Student: The target is a 4Fe-4S ferredoxin-type domain-containing protein from a Nonomuraea species.

Target sequence: MSRAPDPLEEYHGLHVAPPQEGHERIAWASPAARCVRFRVRRHTCSGCAPCYEVCVAGGLSFVRRSADGVVHETVWTLTAETERIWGALLRGEAR

Starting antibody Fv, each chain numbered sequentially: VH: EVQLVESGGGLVQPGGSLRLSCATSGYTSSGYSVHWVRQAPGKGLEWVASINTYVGIINYNQRFKGRFTISLDKSKRTAYLQMNSLRAEDTAVYYCASPEVSELDYWGQGTLVTVSS VL: DIQMTQSPSSLSASVGDRVTITCRASQSLSDYDDIDLHWYQQKPGKAPKVLISYVDELESGVPSRFSGSGSGTDFTLTISSLQPEDFATYYCQHYEDGSGTFGQGTKVEIK

Tutor: All structures and binding outcomes here are computed predictions, not laboratory measurements.

Student: What does VH Y54→F / VL Y54→D do?

Tutor: The VH tyrosine rests against target W76, the VL tyrosine against target R39. Predicted binding is weaker than the starting design's. The phenylalanine keeps its contact, and the aspartate pairs with target R39 and R41, but VL D34 and E57 lose their salt bridges to R39. The added charge may simply displace existing partners.

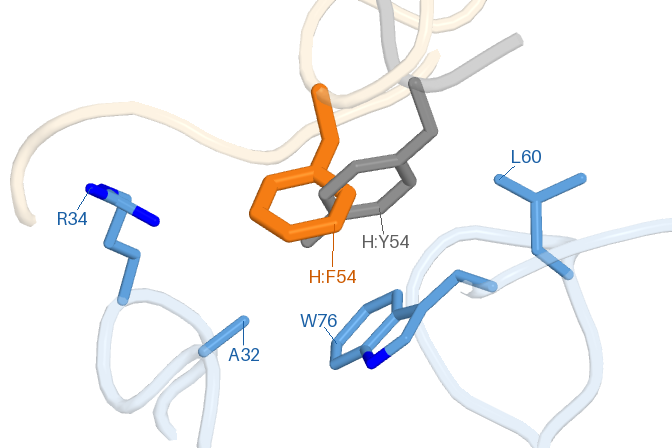
VH Y54→F, old side chain gray and new orange, with target R34, L60 and W76 in blue. These views use one predicted model apiece and draw its polar contacts as dashes; the text counts only contacts that most of the models share.

Student: And VH E100→W / VL D56→L?

Tutor: VH E100 pairs with target R37 and bonds to target G58's backbone; VL D56 has no stable contact. This variant is predicted to destabilize the complex greatly. No reliable pose emerges, so blaming the exchange of charge for bulk is conjecture.

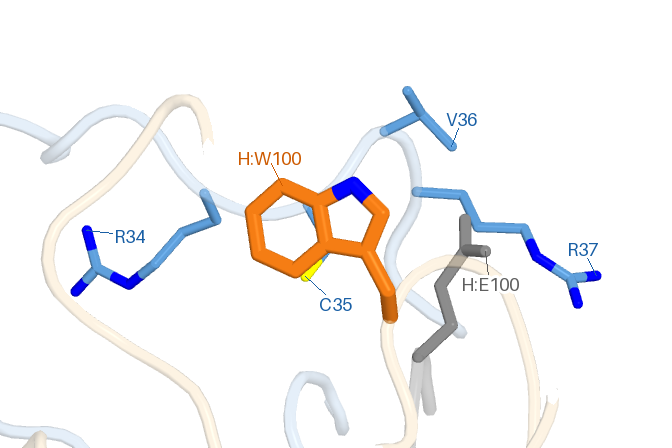
VH E100→W overlaid on the earlier pose, near target C35 and R37.

Student: What about VH D105→G / VL D34→E / VL Y54→A?

Tutor: Both VL residues touch target R39, D34 through a salt bridge, while VH D105 lacks a steady partner. These replacements are expected to hurt. Both VL positions still touch R39, but that bridge goes, as does VL D33's to target R42. New contacts elsewhere apparently cannot compensate.

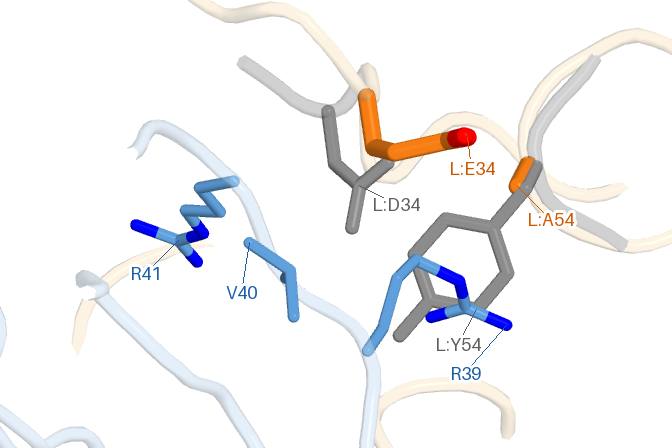
VL D34→E / VL Y54→A near target R39 and R41, the old binder overlaid on the new pose.

Student: And VL D34→E / VL Y54→Q, at those same contacts with target R39?

Tutor: It is a poorer predicted binder, although the salt bridge survives and glutamine hydrogen-bonds to R39. Every replacement of VL Y54 so far accompanies a setback, suggesting that its ring suits arginine's flat face, though none isolates it.

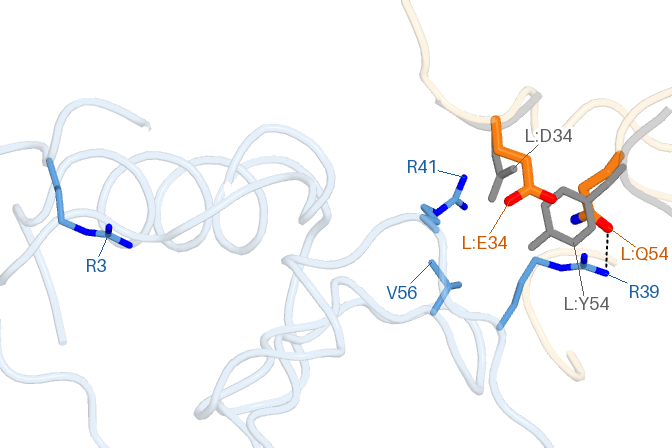
VL D34→E / VL Y54→Q near target R39 and R41.

Student: How does VH Y54→R / VL D34→E / VL G98→R fare?

Tutor: The originals meet target W76, R39 and, faintly, G59, respectively. Predicted binding is much weaker, with no dependable pose. Added arginines may be repelled by this arginine-rich surface.

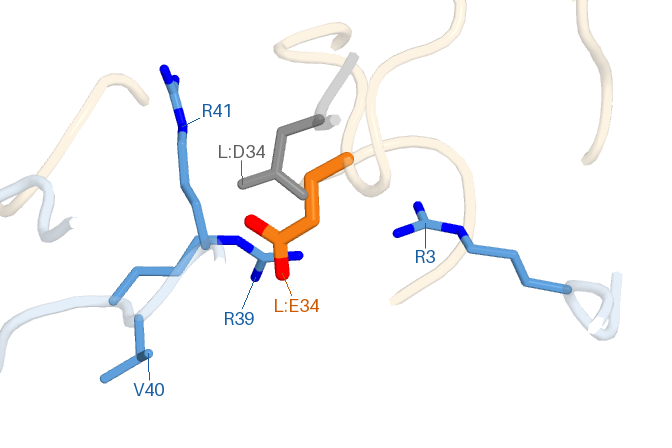
VL D34→E overlaid on the earlier pose, near target R39 and R41.

Student: What of VH S30→D / VL D31→F / VL Y32→F?

Tutor: None of the originals touches the target steadily. The variant is predicted to stabilize the complex and becomes the running best. The pose shifts: VL F31 lies against target V56, S61, T79 and E83, and VL F32 against target R42, V54, E83 and W86. VH D30 only grazes target A33. Burying the rings on a partly hydrophobic patch plausibly helps, though credit cannot be apportioned.

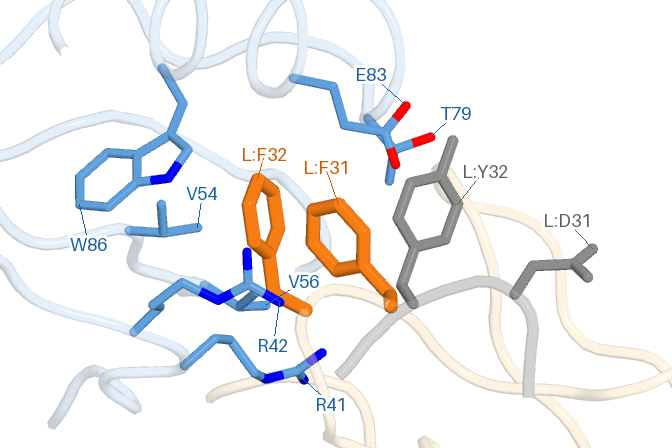
VL D31→F / VL Y32→F with target V54, V56, E83 and W86.

Student: From there, VH G31→S / VH E103→I / VL F32→Y?

Tutor: VH G31 bonds to target A33's backbone, VH E103 pairs with target R37, and VL F32 occupies that patch. The set is expected to hurt badly. Serine touches target W76, isoleucine loses the bridge, and tyrosine bonds to target E83 while leaving V54 and W86. Either loss could matter.

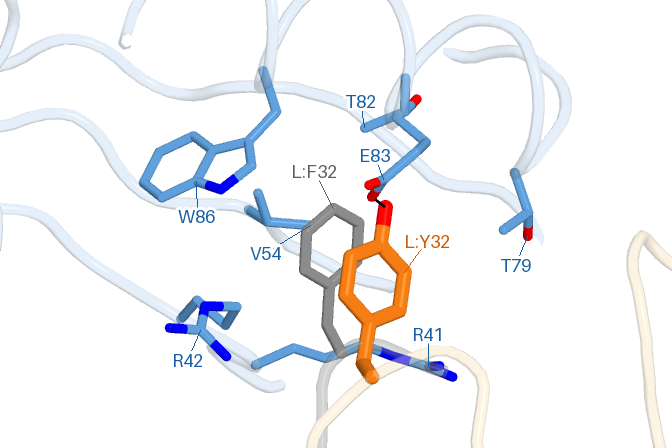
VL F32→Y with target V54, E83 and W86.

Student: And VH E103→Q / VL D34→W?

Tutor: VH E103 pairs with target R37, and VL D34 now with target R39 and R41. Predicted binding is weaker. Glutamine merely brushes R37 and tryptophan leans on R41, so lost charge pairing at one or both positions is the likely cost.

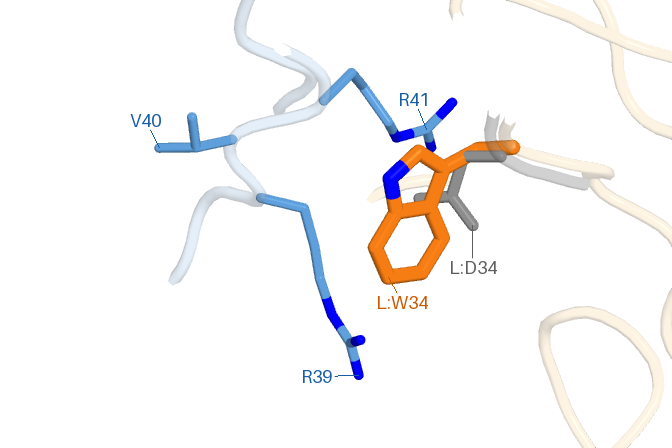
VL D34→W beside target R39 and R41.

Student: What happens with VH Y32→F / VL F31→Y?

Tutor: VH Y32 grazes target C35; VL F31 sits against target V56, S61, T79 and E83. Predicted binding is essentially unchanged, so the running best stays. VH F32 has no steady contact. VL Y31 trades V56 and S61 for target R41 and a bond to T79's backbone, perhaps an even exchange.

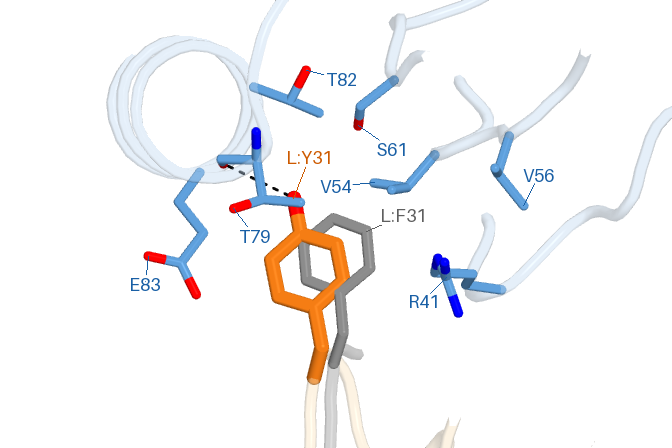
VL F31→Y with target R41, V56 and T79.

Student: And VH E103→D / VL D97→V?

Tutor: VH E103 bridges to target R37; VL D97 touches target L78 and hydrogen-bonds to T79. This pair is predicted to destabilize the complex. Aspartate loses R37, perhaps being too short, while valine touches target L60 and L78 but gives up the hydrogen bonds.

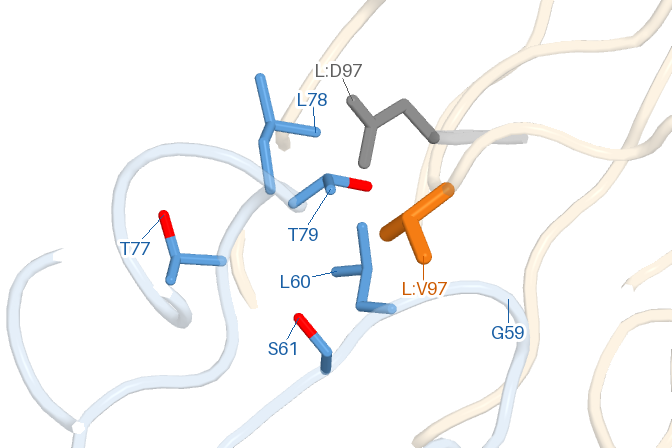
VL D97→V near target L60, L78 and T79.

Student: What about VH P99→A / VL E96→L?

Tutor: The proline now only skims target G58 and G59, and the glutamate target T79. This is a better predicted binder and becomes the running best. Alanine still skims G58, leucine nestles against target V56, G59 and T79, and VH D105 gains a bridge to target R37. Leucine probably suits the nonpolar surface, though alanine may contribute.

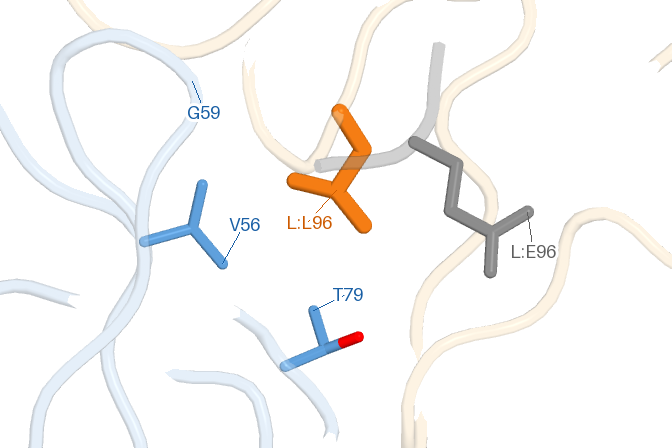
VL E96→L with target V56, G59 and T79.

Student: Then VH E103→G / VL E57→Q / VL D97→Q?

Tutor: Those acids engage target R37, R39 and T79, respectively. Predicted binding is far weaker. Glycine loses contact, the glutamines hardly reach their partners, and VH V101 loses its backbone bond to target G59. Removing several polar anchors together probably explains it.

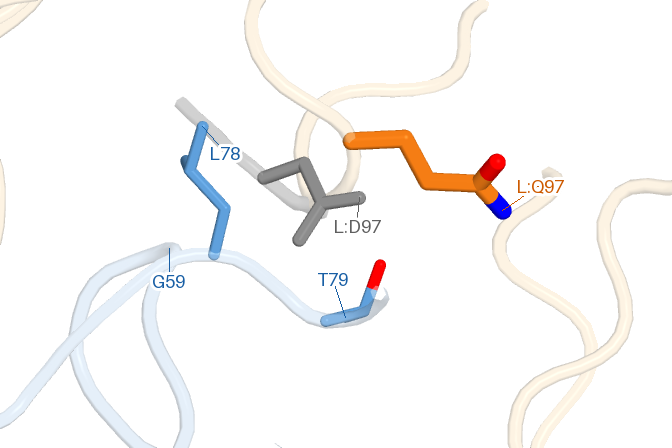
VL D97→Q near target G59, L78 and T79.

Student: And VH N52→D / VH V55→N / VH D105→Y?

Tutor: In order, they touch target G58 and L60, W76, and R37. The variant is expected to hurt. Aspartate keeps L60 but loses the hydrogen bond to G58, and tyrosine loses the R37 bridge. Asparagine's new bond to W76's backbone seems insufficient compensation.

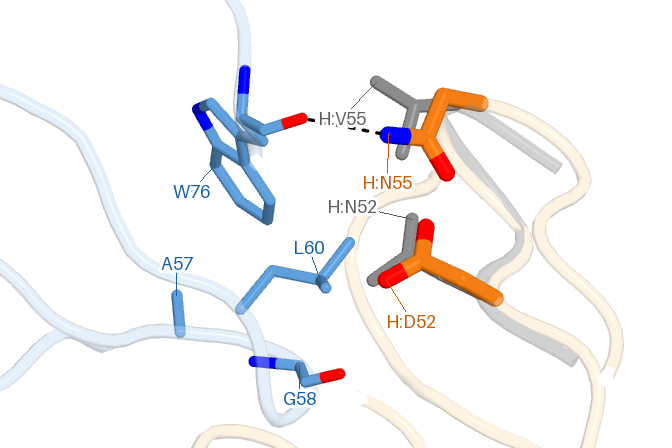
VH N52→D / VH V55→N with target G58, L60 and W76.

Student: How about VH S29→K / VL D34→N?

Tutor: The serine touches target R34 and bonds to C35's backbone; the aspartate pairs with target R39 and R41. Predicted binding holds about level, and neither replacement is kept. Lysine lies against target A33 and R34, and asparagine bonds to R41's backbone, so VL D34's charge may be dispensable.

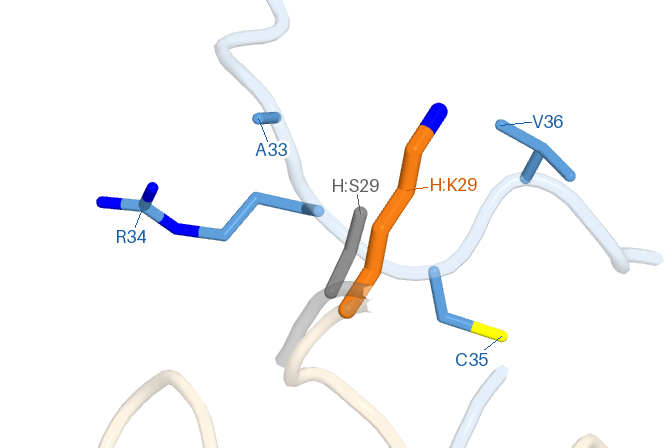
VH S29→K near target A33, R34 and C35.

Student: And VH D30→I / VH I57→T?

Tutor: The aspartate grazes target R34 and V36; the isoleucine touches target L60. Little change is expected, and the running best stands. Both replacements keep those contacts, suggesting tolerant positions.

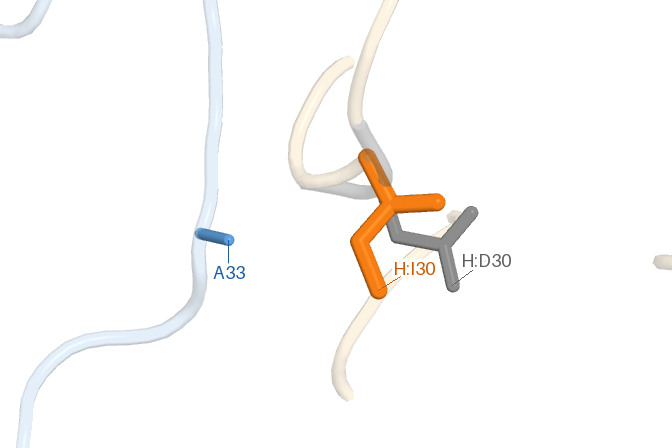
VH D30→I near target A33.

Student: What does VH Y54→L / VL D33→E do?

Tutor: The tyrosine touches target R34 and W76; the aspartate pairs with target R42 and bonds to R41's backbone. Predicted binding is about the same, so neither is carried forward. Leucine retains W76 and glutamate both polar links, apparently preserving what matters.

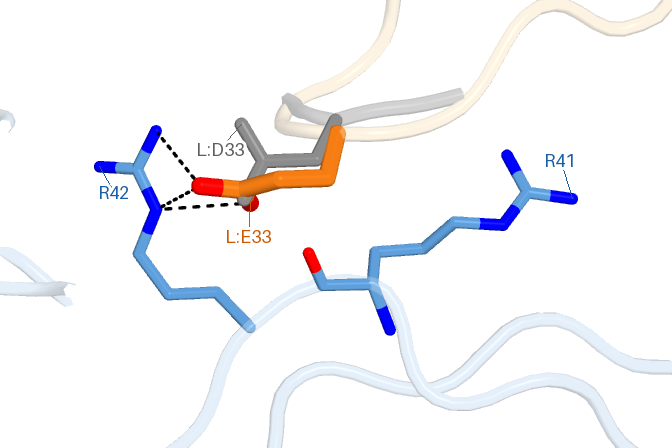
VL D33→E beside target R41 and R42.

Student: Which design is best overall?

Tutor: The one carrying VH S30→D / VH P99→A / VL D31→F / VL Y32→F / VL E96→L, a far better predicted binder than the start, with a confidently modelled interface.

Its sequence: VH: EVQLVESGGGLVQPGGSLRLSCATSGYTSDGYSVHWVRQAPGKGLEWVASINTYVGIINYNQRFKGRFTISLDKSKRTAYLQMNSLRAEDTAVYYCASAEVSELDYWGQGTLVTVSS VL: DIQMTQSPSSLSASVGDRVTITCRASQSLSFFDDIDLHWYQQKPGKAPKVLISYVDELESGVPSRFSGSGSGTDFTLTISSLQPEDFATYYCQHYLDGSGTFGQGTKVEIK

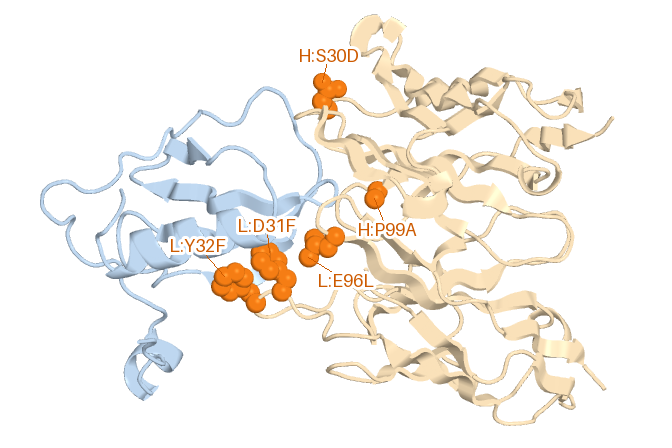
The final complex, target pale blue and binder pale orange, with changed side chains as orange spheres.

Student: What does this target want from a binder?

Tutor: The predictions favor aromatic rings at VL 31 and 32 and leucine at VL 96, covering the patch around target V54, V56 and W86. They favor acids facing the target's arginines: VH E100, E103 and D105 at R37, VL E57 at R39, VL D36 at R41 and either acid at VL 33 for R42. VL Y54's ring against target R39, VL D97's bonds to target T79 and VH V101's backbone bonds to target G58 and G59 also appear worth keeping.

Because the replacements come in groups, each preference is an inference. The predictions argue against shortening or neutralizing VH E103, stripping several acids at once, or introducing arginines opposite this positively charged surface.